Researcher: How does an antibody grip a surface that mixes exposed tryptophans, acidic side chains and a polar loop? The target is a chromo domain-containing protein from Coniochaeta ligniaria NRRL 30616.

Target: MDPPDVPPTESGCNDDVLSILDHRLDASGEANVAWFHVQTTQPTTYAWRHETDMWVDKKEMVLAYWKGFDGGRDGQLGVDPSNGPWLPARILNERPKRKKRYQIEWVGYDEDTWEPADTLALHHQHLIDQWVQRLAEQGALQQIAEEVAVQG

Starting Fv: VH: DVQLVESGGGLVQPGGSRKLSCAASGFDFGPYFMHWVRQAPEKGLEWVAYIFMKRGGIYYADTVKGRFTISRDNPKNTLFLQMTSLRSEDTAMYYCARGGYPPLEKHNRMDVWGAGTTVTVSS VL: DIQLTQSPASLAVSLGQRVTISCRASESVNYLGVNKLQWYQQKPGQPPKLLIYAASNLESGVPARFSGSGSGTDFSLNIHPVEEDDIAMYFCQQTRKIQKTFGGGTKLEIK

In silico complex, binder last:
């Protein structure tokens, strides 16, 4: 059983994933990532899920899987970390300064870094758009919570 | 100005230890991959190790693995190379070099080098 | 490890001439579409200085008379016109793999 040819563009739900059984290299994009062969919950089913998709809501499972290998993810996927680019997953925070920076979570790695906003915008504007959308959603939820508290 | 300055070299006996330092200035040190590269007399350049962030992304040349430890102190803008079990073939000029800023940069390169510090292992 | 073989080992040319230095890798240095091959200049008593990265990109501040070309396993550094300031050793380097390696060097002299 072979993984799909095309990674998912959006994924929201890996709640059914029980465990990662194996992986295959996906070298088709700008960075080496994995297809995971996963076992799902009842009824028992097996599927291929892309690392970028699994990273969204099963990050700790992905990290634990890679820890099981000597040389970790880098050894398994043939990655030299000094040979960027790394694949960014999402923005975690921002630092408003004369040169704005974003805190970046990287697919497959437990460490995050602070990156210049201008550099990120050149190739990953979609992450900035998603970050702005998340801030807007947080602001809307906070506004609703404040209105409920005042009425209560 | 961007500058790297190595120190800590000198004469040492086989089996001995030596800790090299590299003081960085003129740039934001913490995010950069940093390298040690050595050059034995009448030989070419040999990569020794690199380090990214504290503890993350540390790799060694096979010739020094188990004997050398690379580390950094980001608040002090300093890179280190702890050498132990030194052998005559470790005699070289040791350079520190600034690597890329690779999470978003495609082009790995060593764009800034220090002047080097000499380690001589002689009985 | 990827071995890099430079040729010639040394050469002497007249001022104003063209120099071509070859670097041949034992396996491809291409990684995700980028040739991970650098050129460095080292003058006597000095550290190496970066000239070219990713096979053909000129480092900031390096004169335009330096250029790089090639892909995969075969690469060249060109210097034209050669000036007296170019007397140095020249090294290629691959960064495709964790184990970084350098070529053996090419000594350039002026007649």
């Amino acid at each position: 059983m072979d993984p799909p040819d095309v990674p998912p563009t959006e994924s929201g739900c890996n709640d059914d994933v029980l465990s990662i059984l194996d992986h295959r290299l996906d070298a088709s994009g700008e960075a080496n990532v994995a297809w995971f062969h996963v076992q799902t919950t009842q009824p028992t089913t097996y599927a291929w899920r892309h690392e970028t998709d699994m990273w969204v809501d099963k990050k700790e499972m992905v990290l634990a899987y890679w820890k099981g290998f000597d040389g970790g993810r880098d050894g398994q996927l043939g990655v030299d970390p000094s040979n960027g680019p790394w694949l960014p997953a999402r923005i975690l925070n921002e630092r408003p300064k004369r040169k704005k920076r974003y805190q970046i979570e990287w697919v497959g790695y437990d460490e995050d870094t602070w990156e210049p906003a201008d550099t990120l915008a050149l190739h990953h504007q979609h992450l900035i758009d998603q970050w702005v959308q998340r801030l807007a959603e947080q602001g809307a939820l906070q506004q609703i919570a404040e209105e409920v508290a005042v009425q209560g | 100005d961007v500058q790297l300055v190595e120190s800590g070299g000198g004469l040492v006996q086989p089996g001995g230890s030596r800790k090299l330092s590299c003081a960085a200035s003129g740039f934001d040190f913490g995010p950069y991959f940093m390298h040690w590269v050595r050059q034995a007399p009448e030989k070419g350049l040999e990569w020794v190790a690199y380090i990214f962030m504290k503890r993350g992304g540390i790799y060694y040349a096979d010739t020094v693995k188990g004997r050398f430890t690379i580390s950094r102190d980001n608040p002090k803008n300093t890179l280190f190379l702890q050498m132990t079990s030194l052998r005559s073939e470790d005699t070289a000029m040791y350079y520190c070099a600034r690597g890329g800023y690779p999470p978003l940069e495609k082009h790995n390169r060593m764009d800034v080098w220090g002047a080097g510090t000499t380690v001589t292992v002689s009985s | 490890d990827i071995q890099l073989t430079q040729s010639p080992a040394s050469l002497a040319v007249s001022l104003g001439q063209r120099v071509t230095i070859s670097c041949r890798a034992s396996e491809s240095v291409n990684y995700l579409g980028v040739n991970k091959l650098q050129w460095y200049q080292q003058k006597p008593g000095q550290p190496p200085k970066l000239l070219i990265y990713a096979a053909s990109n000129l480092e900031s501040g390096v004169p335009a008379r330096f250029s790089g070309s090639g892909s995969g396993t075969d690469f060249s550094l060109n210097i034209h016109p050669v000036e007296e300031d170019d007397i140095a050793m020249y090294f290629c380097q691959q960064t495709r793999k964790i184990q970084k390696t350098f070529g053996g060097g090419t000594k350039l002299e002026i007649k």

Modeller: All structures and outcomes here are computed, with no measurements behind them. H: and L: mark the binder's heavy and light chains, and target residues have no prefix. Numbering is sequential along each chain.

Researcher: Does H:G100V improve or worsen binding?

Modeller: It improves predicted binding and becomes the reference. Neither residue at this CDR-H3 position steadily touches the target, so the effect is probably indirect. In CDR-H2, H:Lys54 now meets Glu111 and H:Arg55 forms a salt bridge with Asp74.

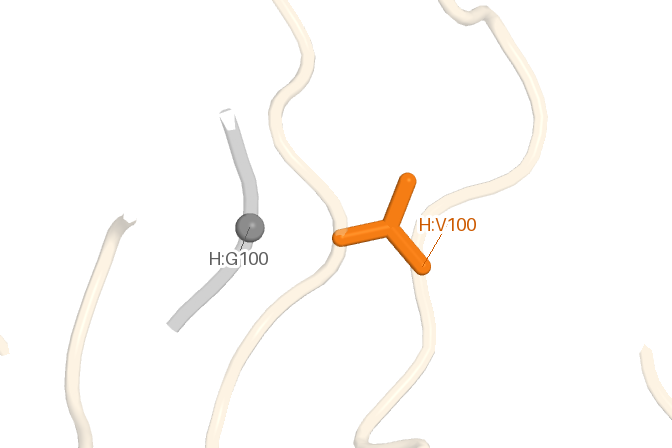
H:G100V, with the old side chain gray and the new orange; target residues, blue in close-ups, are too distant to appear. Only one of the repeated predictions is pictured each time, with dashes for its possible hydrogen bonds; the description keeps to bonds found in a majority of the models.

Researcher: What does H:P102T/H:R109Y do to the strength of the complex?

Modeller: It strengthens the modelled complex and is carried forward. Neither new CDR-H3 residue makes steady contact, but the pose shifts: H:Tyr101 takes over the proline's packing against Ser82, and the Asp74 salt bridge goes. Removing proline may let the loop resettle, though neither substitution is isolated.

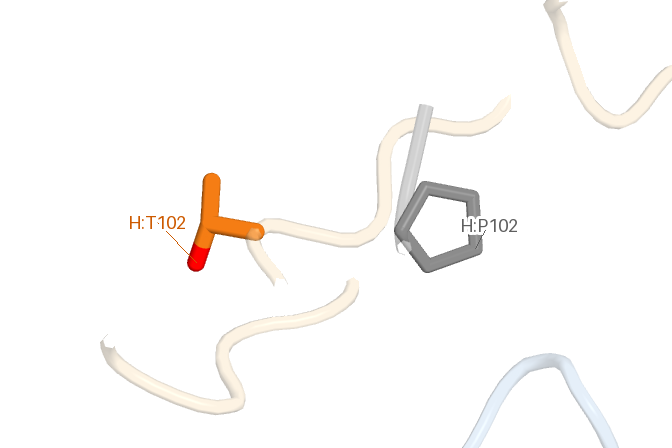
H:P102T, with the old binder overlaid on the new pose and no target residue in range.

Researcher: Up, down or flat: binding after L:Y31F/L:T95S?

Modeller: Sharply down in the prediction. In CDR-L1, L:Phe31 keeps the tyrosine's contact with Asn83 but loses Pro85, while L:95 in CDR-L3 only grazes Asn83 either way. These small changes don't explain the drop.

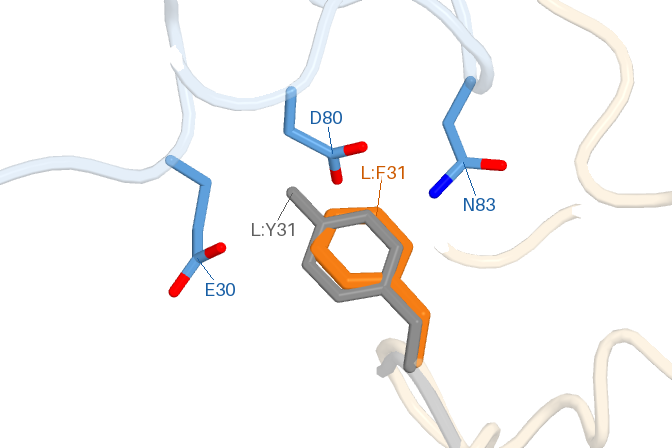
L:Y31F, overlaid near target Glu30, Asp80 and Asn83.

Researcher: Give me a call on H:Y101F/H:H107K: keep, cut or indifferent?

Modeller: Keep; predicted binding improves, making this the reference. H:Phe101 gives up the tyrosine's hydrogen bond to the Asn83 backbone but still lies against Ser82, Asn83 and Trp86. H:Lys107 replaces a noncontacting histidine and approaches the like-charged Arg101. The pose shifts, and new H:Lys54 contacts with Asp110 and Glu111 may help offset those costs.

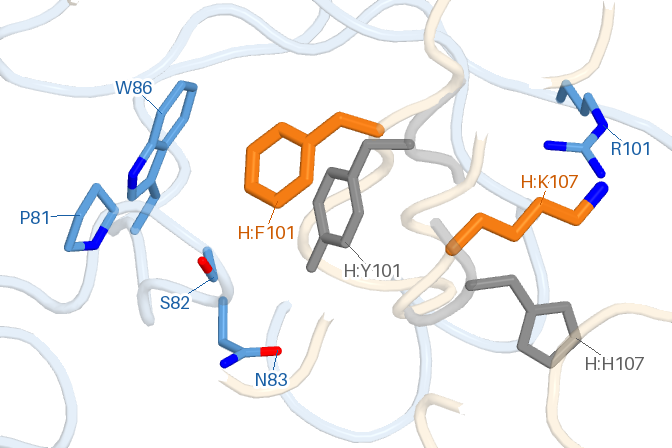
H:Y101F/H:H107K, overlaid near target Ser82, Asn83, Trp86 and Arg101.

Researcher: Does H:P103I/L:I98Y improve or worsen binding?

Modeller: It greatly worsens predicted binding. H:Pro103 nestles against Trp86, Trp106 and Thr113; isoleucine keeps the tryptophans but loses Thr113. In CDR-L3, L:Tyr98 preserves the contacts with Pro81 and Ser82. Proline's rigid ring may set the loop's shape, although the bulkier tyrosine could also matter.

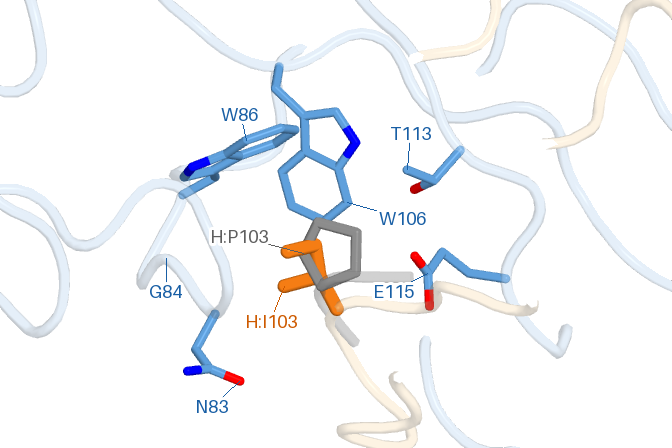
H:P103I with target Trp86, Trp106, Thr113 and Glu115.

Researcher: What does H:F52L/H:Y59F do to the complex?

Modeller: It is predicted to weaken it. In CDR-H2, leucine loses the phenylalanine's packing against Trp86, and removing the H:Tyr59 hydroxyl costs a hydrogen bond to Asp74. Either loss could contribute.

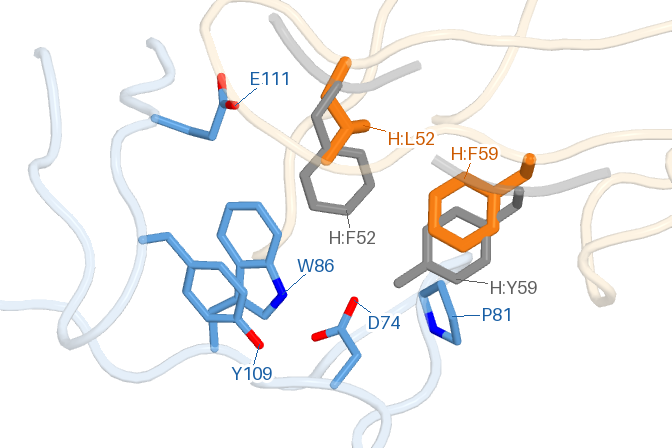
H:F52L/H:Y59F with target Asp74, Pro81, Trp86 and Glu111.

Researcher: Up, down or flat after H:F101Y/H:T102P?

Modeller: Computed binding is far down with these starting residues restored. Tyrosine adds hydrogen bonds to Trp86 and the Pro81 and Gly84 backbones, but proline loses the threonine's contact with Glu115. The pose shifts, and CDR-H2 loses packing against Asp110 and Glu111. The extra bonds apparently cannot pay for that rearrangement.

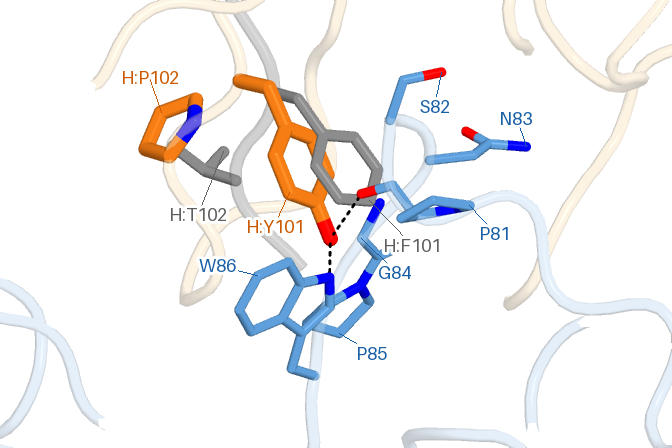
H:F101Y/H:T102P, overlaid near target Pro81 through Trp86.

Researcher: Keep, cut or indifferent on H:Y59N/L:I98V?

Modeller: Indifferent; predicted binding is about flat, so the reference stays. Asparagine loses the Asp74 hydrogen bond and only brushes Pro81, while valine keeps the isoleucine's contacts with Pro81 and Ser82. The Asp74 bond therefore looks dispensable.

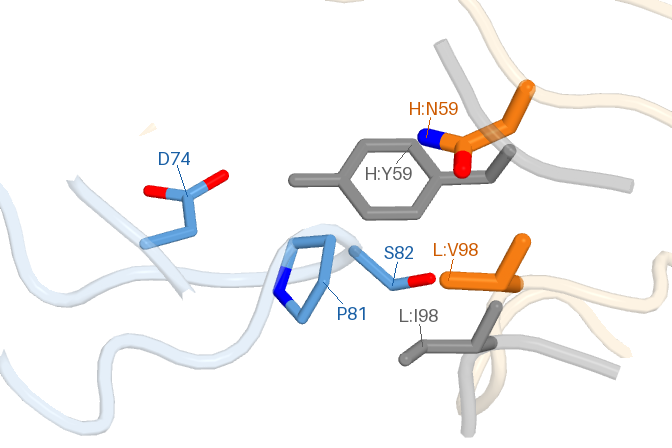
H:Y59N/L:I98V with target Asp74, Pro81 and Ser82.

Researcher: Does H:Y50H/H:F52S improve or worsen binding?

Modeller: Neither; the prediction looks neutral, and the reference stands. Histidine loses the tyrosine's bond to the Pro81 backbone. Serine leaves Trp86 but hydrogen-bonds to Glu111, a possible compensation that leucine's side chain cannot offer.

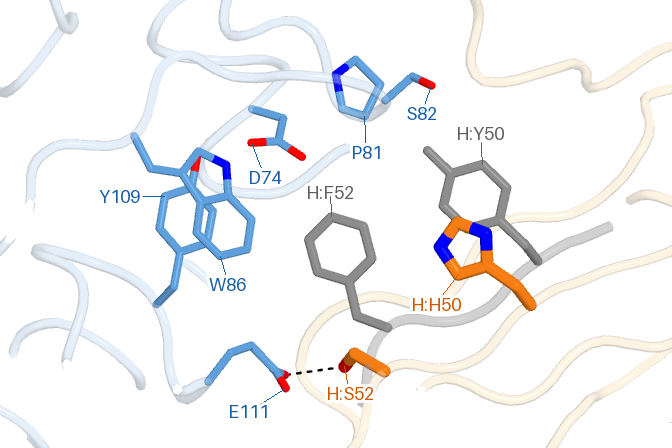
H:Y50H/H:F52S with target Pro81, Trp86 and Glu111.

Researcher: What does L:Y31L/L:I98E do to the strength of the complex?

Modeller: It weakens the modelled complex. Leucine still touches Asn83, and glutamate still touches Pro81, but the L:98 backbone loses its bond to Ser82. A carboxylate may suit this loop, which carries Asp80, poorly.

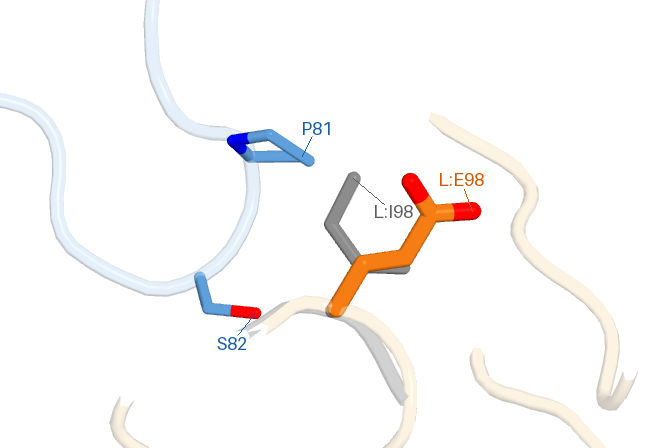
L:I98E with target Pro81 and Ser82.

Researcher: Up, down or flat after H:N108P/L:K36R?

Modeller: Predicted binding is steeply down. Proline loses the H:Asn108 hydrogen bond to the Ser82 backbone. In CDR-L1, arginine bonds to Asn83 as lysine does, and adds bonds to the Asn83 and Gly84 backbones. However, the pose shifts and H:Lys54 loses contacts with Asp110 and Glu111, which may outweigh those gains.

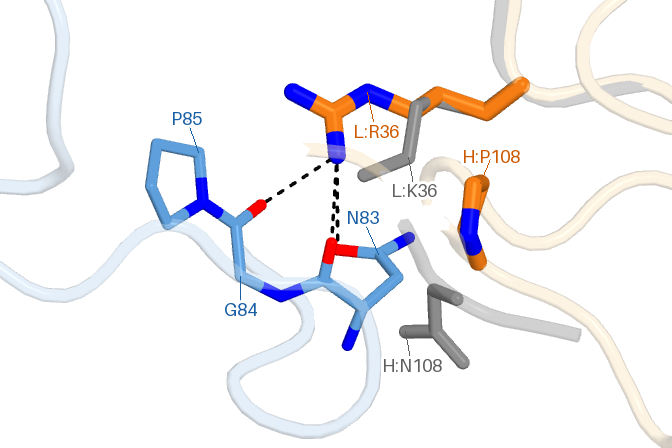
H:N108P/L:K36R, overlaid near target Asn83, Gly84 and Pro85.

Researcher: Your call on H:P103N/L:T95H?

Modeller: Cut; expected binding is much worse. Asparagine keeps both tryptophan contacts and bonds to the Trp86 backbone, and the L:His95 backbone bonds to Asn83. Yet H:103 again loses Thr113, and the H:Glu105 backbone lets go of Glu115, as also happens with isoleucine. That fits a shaping role for proline without isolating it.

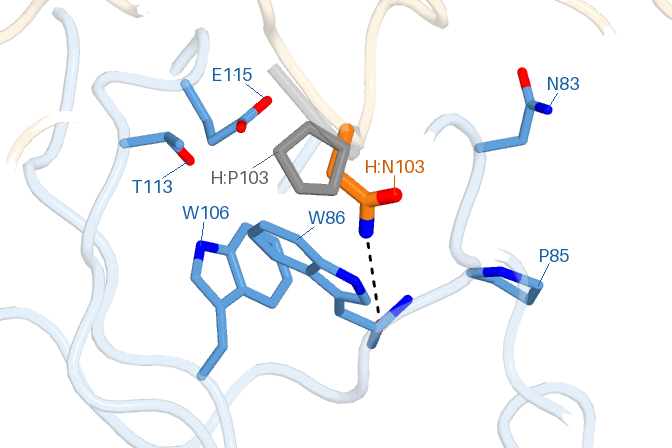
H:P103N with target Trp86, Trp106, Thr113 and Glu115.

Researcher: Does H:R55S/H:E105D improve or worsen binding?

Modeller: It worsens predicted binding severely. H:55 only skims Glu111 either way. H:Glu105 forms a salt bridge with Arg101, bonds through its backbone to Glu115 and rests against Pro116, whereas aspartate holds none of these. The same charge on a shorter side chain may not reach.

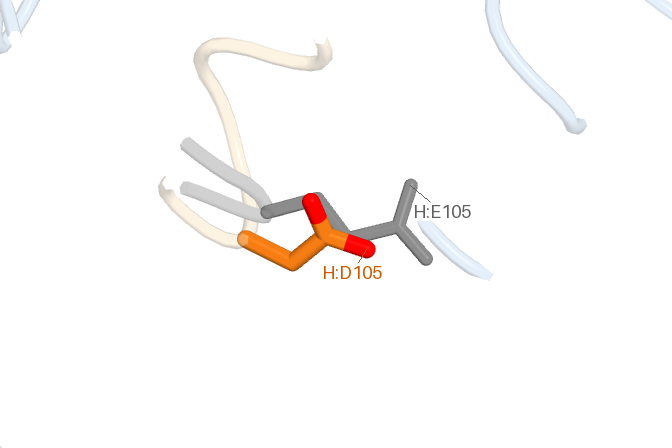
H:E105D, overlaid on the new pose with no target residue close enough to draw.

Researcher: What does H:M53Q/H:E105Q do to the complex?

Modeller: It is predicted to weaken it greatly. In CDR-H2, H:Gln53 trades the methionine's packing against Glu111 for packing and hydrogen bonds with Asp112. H:Gln105 keeps Pro116 but loses the Arg101 salt bridge and the Glu115 bond. Charge as well as length seems to matter there, though H:105 never changes alone.

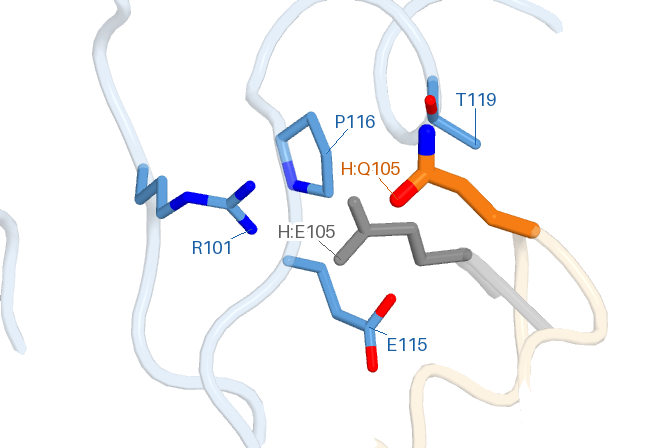
H:E105Q with target Arg101, Glu115, Pro116 and Thr119.

Researcher: Which design is best overall?

Modeller: The one carrying H:G100V/H:Y101F/H:P102T/H:H107K/H:R109Y, all in CDR-H3. Its predicted binding is far better than the start's, and its interface is modelled with confidence.

Final Fv: VH: DVQLVESGGGLVQPGGSRKLSCAASGFDFGPYFMHWVRQAPEKGLEWVAYIFMKRGGIYYADTVKGRFTISRDNPKNTLFLQMTSLRSEDTAMYYCARGVFTPLEKKNYMDVWGAGTTVTVSS VL: DIQLTQSPASLAVSLGQRVTISCRASESVNYLGVNKLQWYQQKPGQPPKLLIYAASNLESGVPARFSGSGSGTDFSLNIHPVEEDDIAMYFCQQTRKIQKTFGGGTKLEIK

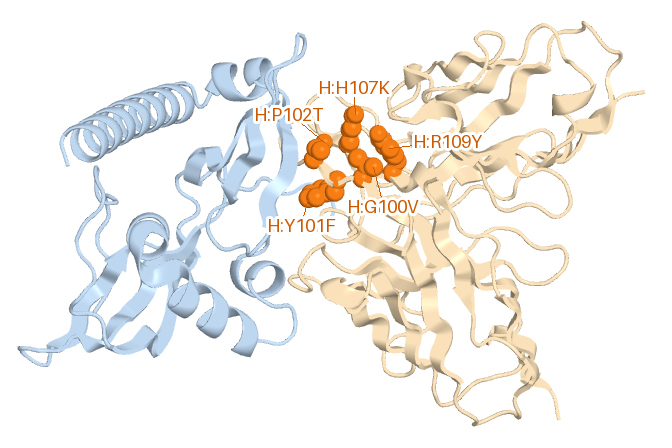
The final complex, with the target pale blue, the binder pale orange and the substituted side chains as orange spheres.

Researcher: What does this target want from a binder?

Modeller: The predictions favor a nonpolar CDR-H3 patch, with H:Phe101, H:Pro103 and H:Leu104 covering Trp86 and Trp106. Alongside it, they favor H:Thr102 against Glu115 and a long acidic side chain at H:105 reaching Arg101. The CDR-H2 backbone holds Glu111 while H:Lys54 pairs with Asp112. H:Asn108, L:Lys36 and L:Arg96 give polar partners to the loop from Asp80 to Asn83, with L:Tyr31 against Asn83 and isoleucine or valine at L:98 against Pro81.

H:50, H:52 and H:59 tolerate some smaller polar residues. Since most substitutions come in pairs, individual blame is inferred, but the predictions argue against replacing H:Pro103, shortening or neutralizing H:Glu105, and placing proline at H:102 or H:108. They also disfavor adding hydrogen bonds at the cost of the overall pose.